Designing a minibinder for a Planctomycetota flavoprotein

A binder at this site has to cover exposed hydrophobic side chains, satisfy the backbone groups beside them and fit among charges of both signs. The target is a flavoprotein domain-containing protein from a Planctomycetota bacterium, and the binder is a 74-residue helical minibinder. All structures and binding changes described here are computed predictions, not measurements.

Target sequence: MRTNTDIVVGVTGSAAAFKAVSIVSRLIKEGRRVEVVLTPAALKFVGSASFEGLTGRPVLSDFFTHQDQPIHVRLAERAGCLLIAPATAATVCKIAYGIADNLLVATALCFHTKPRFIAPAMEERMFMSGPVQRAIRLLESDGWRIIGPVEGRLASGKTAKGRLAEPEIIVKEVLSSLEGKA

Starting binder: MDELEDYSAEELIEEIKKLFEEIIEKNSSERYKKFLKSVFQELIKYYKEFGSEDEELRDTLKDFAKFLREEVKQ

Folding the sequences together gives this model.
């Protein structure tokens, strides 16, 4: 039996991908029905750690899983909103410029009027670069809510902006938005 | 309390191991336990490859330890 999905959570490939476990768990504890989509790169970090145990639903990573239907369109149709956390520089840029070469980006491009949240996580110089900043501005103009990134302390003692926003903050931002719909 | 802020990566891994053992004894869901084991195994694999001084890794271990502490309280 199919159920409605409140939130699709997209997970991309970085060490911060493990923080998505906390994010998804918190959303489920708040009573939300969550589906998880992994990029190919995320599978390298969390591939054997299936989110199925948290969500009770299949984890999706591939366009074609023996189905005739365009899965990315169907995900976007049934979901109430989309959260991408963590989002790499690559994912930010692909969405901004429409390069739908994986399931997550293709799904994101199908979200036209529903709430869309993206939480970047990347090295500071990448985040501050011209291309990434332009992509972020494009996402904002398209209606995406950017959450973070935040400052984090380096081994040198210097602080640098690029760390994933705290899972608690990400969840709060998303849930506030969804409650405003009621 | 931010005592985890002062933990080394090794201390965080030891804390995670302790919390994981508590969750396994408490939780009857084999699927959930298998999931948590897989997440921990991937974190350890990543730690062995990139070492204890990776700021993103240490931050991720801290976050995972916080997550497990909340799970133990459930």
């Amino acid at each position: 039996m199919r159920t409605n999905t409140d939130i699709v959570v997209g997970v991309t490939g970085s060490a911060a991908a493990f923080k998505a476990v906390s994010i998804v768990s918190r959303l489920i504890k708040e009573g939300r029905r969550v589906e998880v989509v992994l990029t190919p790169a995320a599978l390298k970090f969390v591939g054997s750690a299936s989110f199925e145990g948290l969500t009770g639903r299949p984890v999706l990573s591939d366009f074609f899983t023996h189905q005739d239907q365009p899965i990315h369109v169907r995900l976007a149709e049934r979901a109430g909103c989309l959260l991408i956390a963590p989002a790499t520089a690559a994912t930010v840029c692909k969405i901004a410029y429409g390069i739908a070469d994986n399931l997550l980006v293709a799904t994101a491009l199908c979200f036209h009027t529903k709430p869309r949240f993206i939480a970047p996580a990347m090295e500071e110089r990448m985040f501050m670069s011209g291309p990434v900043q332009r992509a972020i501005r494009l996402l904002e103009s398209d209606g995406w809510r950017i959450i973070g990134p935040v400052e984090g302390r380096l081994a040198s003692g210097k602080t640098a902006k690029g760390r994933l926003a705290e899972p608690e903050i990400i969840v709060k931002e998303v849930l506030s938005s969804l409650e405003g719909k009621a | 309390m931010d005592e985890l802020e002062d933990y080394s990566a090794e201390e965080l891994i030891e804390e995670i191991k302790k919390l994981f053992e508590e969750i396994i004894e408490k939780n009857s869901s084999e699927r959930y336990k298998k999931f948590l084991k897989s997440v921990f195994q991937e974190l350890i694999k990543y730690y062995k490859e990139f070492g204890s001084e990776d700021e993103e890794l240490r931050d991720t271990l801290k976050d995972f330890a916080k997550f497990l502490r909340e799970e133990v309280k459930q």

The binder meets the target mainly through its third and fourth helices. Each design is made from, and compared with, the template, meaning the best design so far.

Do E42Y, E55T, E56R and K62N together reduce predicted binding? Yes, they reduce it. In the template, binder Glu42 lies against target Phe18, while binder Glu55 and Glu56 hydrogen-bond to the target backbone at Ala155 and Ala16. Losing these contacts may outweigh removing binder Lys62's positive charge from beside target Arg163, but the new design cannot be placed reliably, so the cause is uncertain.

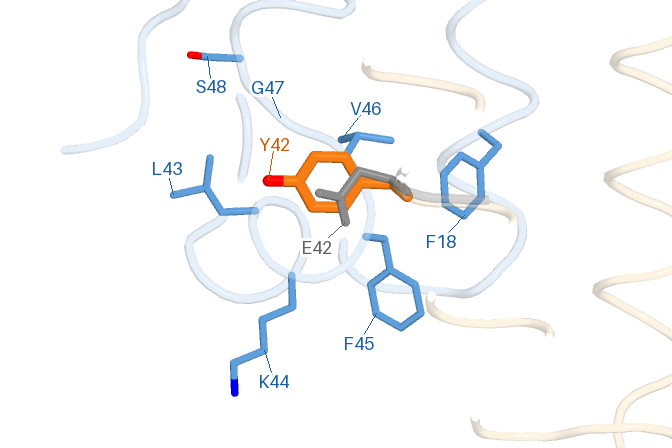
E42Y near target Phe18, Phe45 and Val46, with the old side chain gray, the new one orange and target residues blue. The close-ups each come from a single predicted structure, whose polar contacts are dashed; the discussion ignores those that don't recur across predictions.

Would L43V, D59W, D63H and Q74D weaken or strengthen the modelled grip? They weaken it greatly. Tryptophan cannot replace binder Asp59's salt bridges to target Lys19 and Arg163, and the design also alters binder residues touching target Phe18 and Pro167. Lost charge pairing is a plausible cause, though no dependable structure is available to check it.

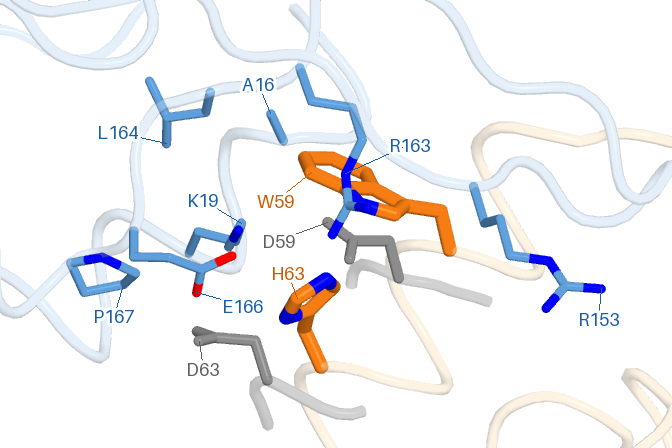
D63H and D59W near target Lys19, Arg163, Glu166 and Pro167.

Is I24M with R58Y an upgrade over the template? Yes, it is a predicted upgrade, and both changes carry forward. Binder Arg58 has no lasting target contact, whereas the new tyrosine rests on target Ala155, a contact that binder Glu55 gives up. Binder position 24 stays off the interface, so the aromatic ring is the likelier contributor.

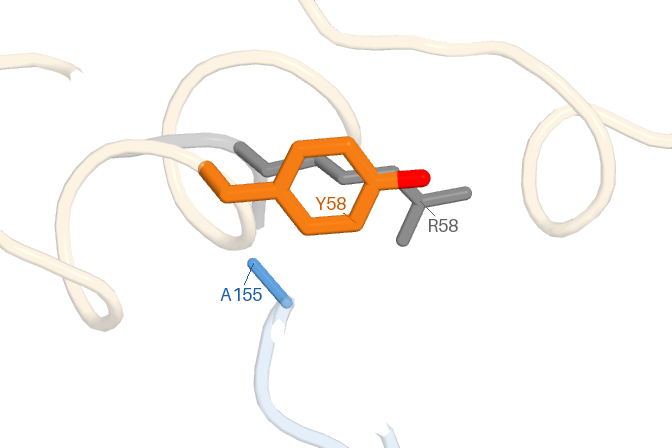
R58Y beside target Ala155.

Which direction does computed affinity move with F35S? Upward, and the change joins the template. On the binder's third helix, Phe35 covers target Val21, Ser50, Phe51, Gly53 and Leu54. Serine covers less but hydrogen-bonds to the target backbone at Ala49, Gly53 and Leu54, and binder Arg31 gains a bond to the backbone of target Gly53. This lone change earns the credit, probably because a small polar residue lets the helix settle against exposed backbone.

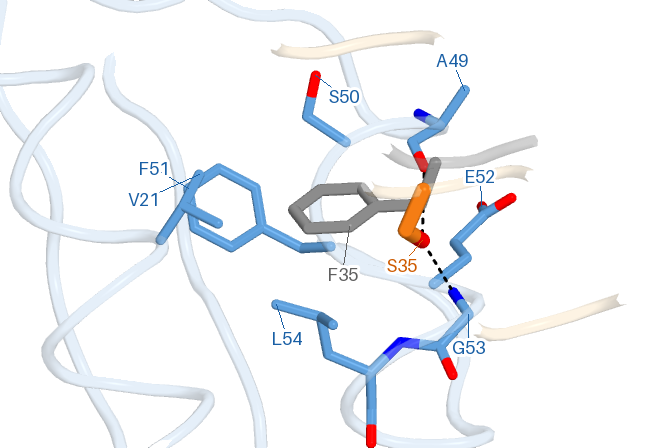
F35S among target Val21, Ala49, Ser50, Gly53 and Leu54.

Do R31Y, V39I and Y58V reduce predicted binding? Yes, sharply. Binder Tyr31 lacks the arginine's hydrogen bond to target Gly53, and binder Val58 no longer reaches target Leu154 and Ala155. Binder Ile39 keeps the valine's partners, target Val21 and Ser50, so suspicion falls mainly on the other two changes.

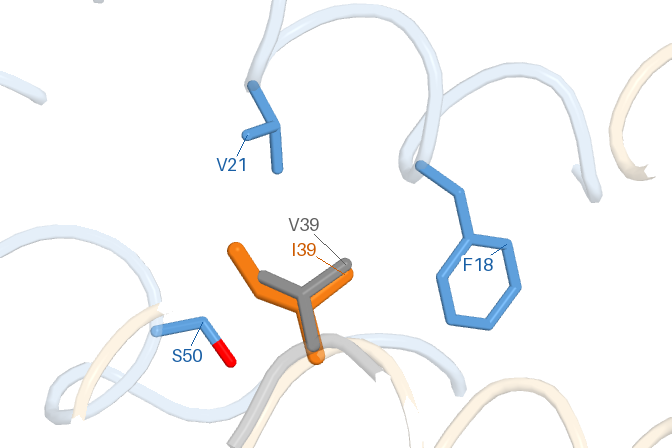
V39I near target Phe18, Val21 and Ser50.

Can you tell whether E5D, R31E and D54V weaken or strengthen the grip? They are predicted to weaken it. Binder position 5 loses a backbone hydrogen bond to target Arg153, and binder Glu31 only grazes target Gly53, where arginine donates a hydrogen bond. A carboxylate cannot serve as that donor, which may explain part of the loss. Binder position 54 gives up only a faint contact with target Ala15.

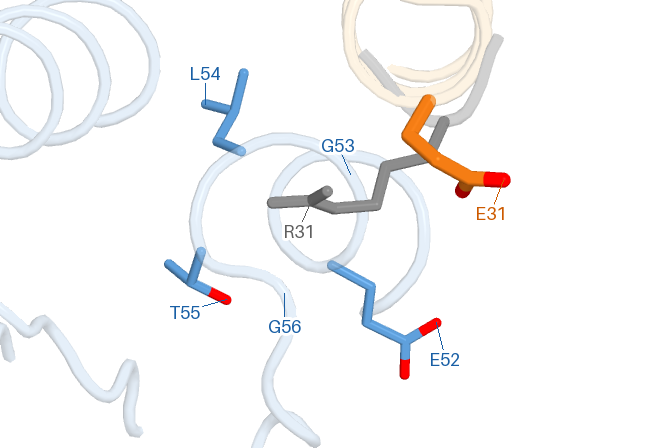
R31E near target Glu52, Gly53 and Gly56.

Is the combination of E56I, Y58V and D63F an upgrade? No, it is a large predicted downgrade. Binder Ile56 still touches target Ala15 but cannot form the glutamate's hydrogen bonds to target Ser14 and the Ala15 backbone. Binder Val58 again leaves target Leu154 and Ala155. Binder Phe63 adds contact with target Ser22, apparently too little to compensate.

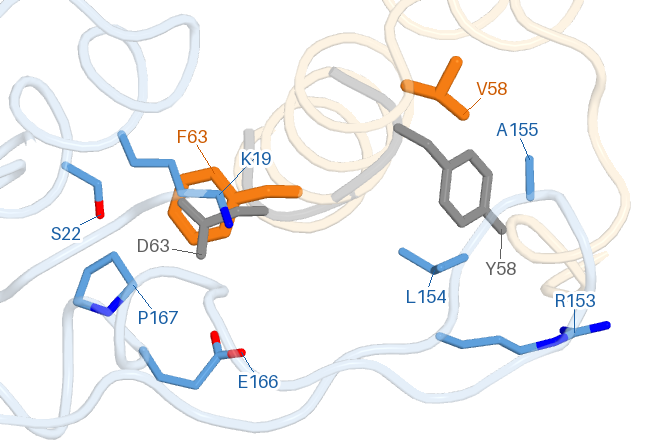
D63F and Y58V with target Lys19, Ser22, Leu154, Ala155 and Pro167.

Which way does expected affinity move with E56R, D63Q and Q74Y? Downward. Binder Arg56 leaves target Ser14, Ala15 and Ala16 for Met122, and binder Tyr74 loses the glutamine's hydrogen bond to target Lys29, although binder Gln63 gains one to target Ser22. Target Ala15 begins a helix, where free backbone amides generally welcome a carboxylate, so arginine may be poorly suited there.

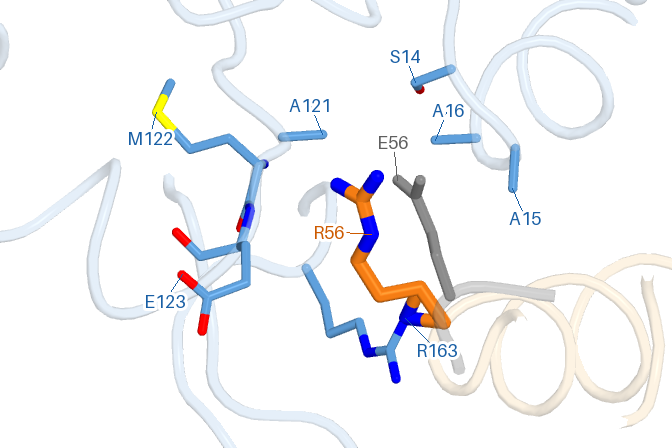
E56R near target Ser14, Ala15, Ala16 and Met122.

Do S38Y, V39S, D54W and E56L reduce binding? No, predicted binding holds about level, and the template stays. The binder shifts position: its Leu56 trades hydrogen bonds for contact with target Ala121, Met122 and Arg163, and its Trp54 leans on target Ala15. Binder Tyr38 and Ser39 leave target Ser50 and bond to the target backbone at Leu43 and Gly47, respectively. The new contacts seem to offset those lost.

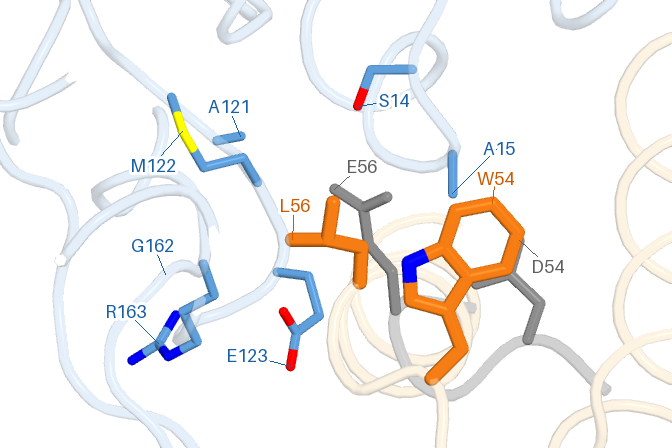
E56L and D54W near target Ser14, Ala15, Met122 and Arg163.

Would F20Y, E55D and T60A weaken or strengthen the modelled grip? They strengthen it, and all three are kept. The shorter binder Asp55 stays against target Leu154 and adds a hydrogen bond to the backbone of target Ala155. Binder Ala60 retains only target Phe18, giving up the threonine's bond to target Ala15, while binder Tyr20 makes no lasting contact. Elsewhere, binder Asp6 pairs with target Arg153 and binder Asp63 bonds to target Ser22, suggesting that smaller side chains allow better seating.

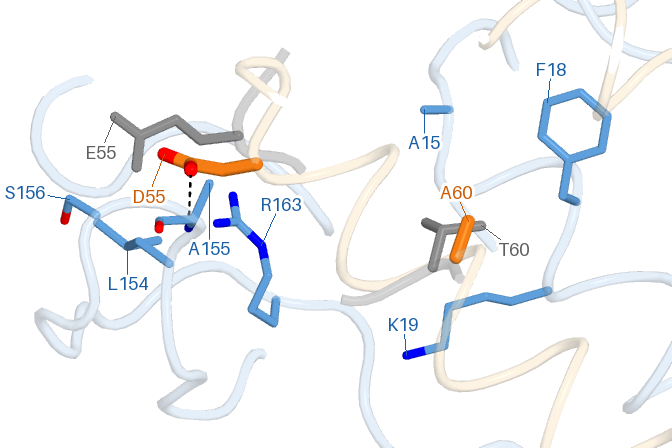
T60A and E55D with target Ala15, Phe18, Leu154 and Ala155.

Are R31D, E42Y and S52E an upgrade over the template? No, they are a computed downgrade. Binder Asp31 touches target Gly53 without the arginine's hydrogen bond. Binder Tyr42 lies along target Phe45, Val46 and Gly47 but loses the glutamate's bonds to target Ser50 and the Gly47 backbone. Binder position 52 remains marginal, so lost hydrogen bonding is the likely cost.

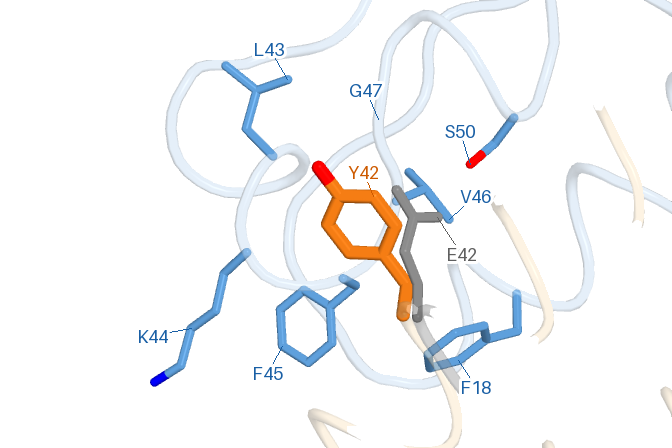
E42Y near target Phe45, Val46, Gly47 and Ser50.

Which direction does predicted affinity move with M1S, Y32V, L43V and S52D? Upward, and this design becomes the template. Binder Val43 keeps the leucine's contact with target Phe18, and binder Leu57 now reaches that ring too, perhaps because valine leaves room. Binder Val32 has less contact with target Leu54 than the tyrosine, and binder Ser1 and Asp52 sit clear of the target. With some polar contacts also lost, the structure explains the gain only partly.

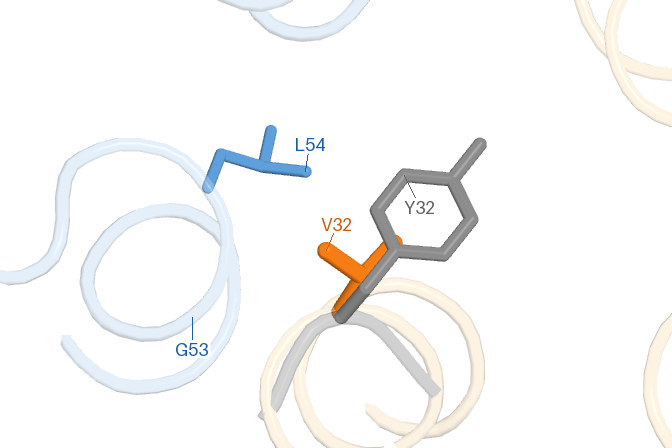
Y32V beside target Gly53 and Leu54.

Do E5D, V39L, E42S and F67Y reduce modelled binding? Yes, by a wide margin. Binder Ser42 appears too short to keep the glutamate's bonds to target Gly47 and Ser50. Binder Tyr67 loses target Val21, and binder Asp5 scarcely reaches target Arg153. Binder Leu39 adds contact with target Phe18, but the combined losses seem to dominate.

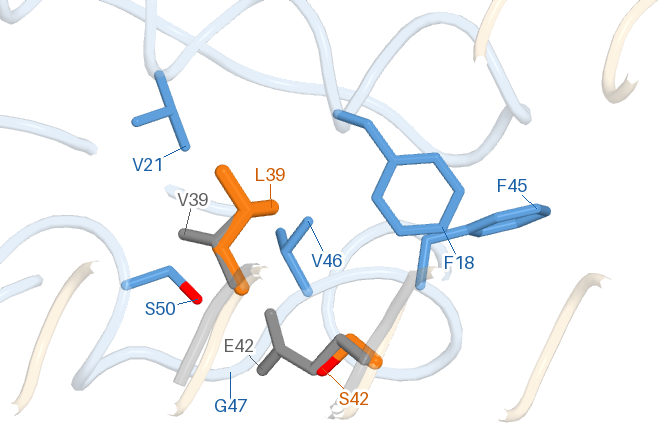
E42S and V39L with target Phe18, Val21, Gly47 and Ser50.

Can you say whether E5D, E42D and F67Y weaken or strengthen the grip? They are expected to weaken it. Binder Asp42 preserves the glutamate's hydrogen bonds, and binder Asp5 still meets target Arg153. Binder Tyr67 exchanges contact with target Val21 for a hydrogen bond to target Ser25. Lost hydrophobic contact may matter, but the contacts offer no clear explanation.

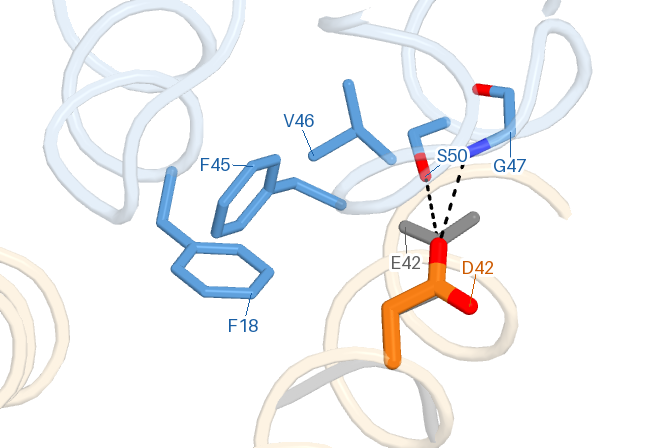
E42D near target Val46, Gly47 and Ser50.

Is K34A with V39L an upgrade? No, it is a predicted sideways move, and neither change is kept. Binder Leu39 adds target Phe18 to the valine's partners, and binder Ala34 brushes target Ala49. Meanwhile, binder Asp55 and Glu56 lose their bonds to the target backbone, which may cancel any gain.

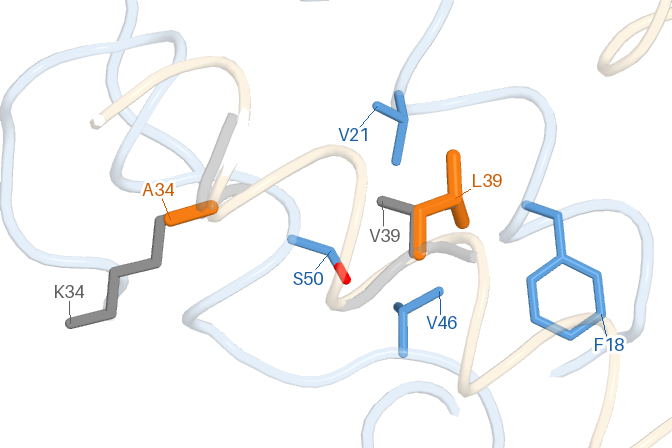
V39L and K34A with target Phe18, Val21 and Ser50.

Which way does computed affinity move with V39T and E42M? Downward. Binder Thr39 keeps target Val21 but loses Ser50. Binder Met42 rests against target Phe45 and Val46 without the glutamate's bonds to target Gly47 and Ser50, suggesting that nonpolar contact is a poor substitute here.

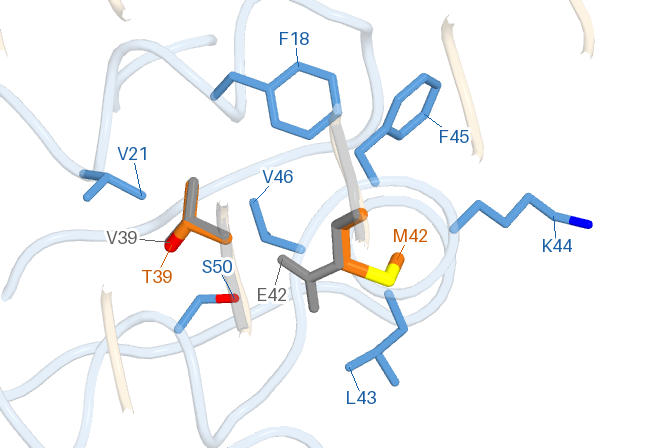
E42M and V39T near target Val21, Phe45, Val46 and Ser50.

The best design overall carries M1S, F20Y, I24M, Y32V, F35S, L43V, S52D, E55D, R58Y and T60A. It is predicted to bind far better than the start, with a confidently modelled interface.

Final binder: SDELEDYSAEELIEEIKKLYEEIMEKNSSERVKKSLKSVFQEVIKYYKEFGDEDDELYDALKDFAKFLREEVKQ

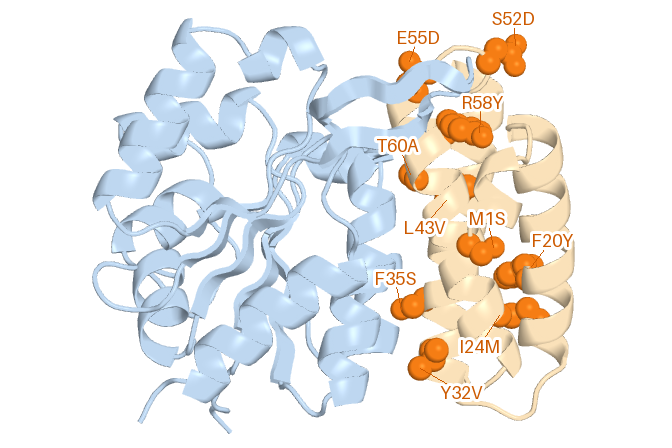
The final complex, with the target pale blue, the binder pale orange and side chains that differ from the start as orange spheres.

On the binder's third helix, the predictions favor hydrogen bonds to the target stretch from Gly47 to Gly53: arginine at 31, a small serine at 35 and glutamate at 42, with Ser38 also taking part. Only Ser35 is tested alone, so the other preferences are inferred from grouped changes. Around target Phe18 and Val21, the favored binder has compact Val39, Val43 and Ala60, alongside Tyr46, Leu57 and Phe67.

On the fourth helix, the predictions favor binder Asp55 and Tyr58 against target Leu154 and Ala155, binder Glu56 at target Ser14 and Ala15, and binder Asp59 and Asp63 beside target Lys19. They argue against acids or tyrosine at binder position 31, replacing Glu42, valine at 58 and tyrosine at 67. Above all, they discourage trading a well-placed hydrogen bond for hydrophobic bulk, an exchange that at best breaks even in these designs.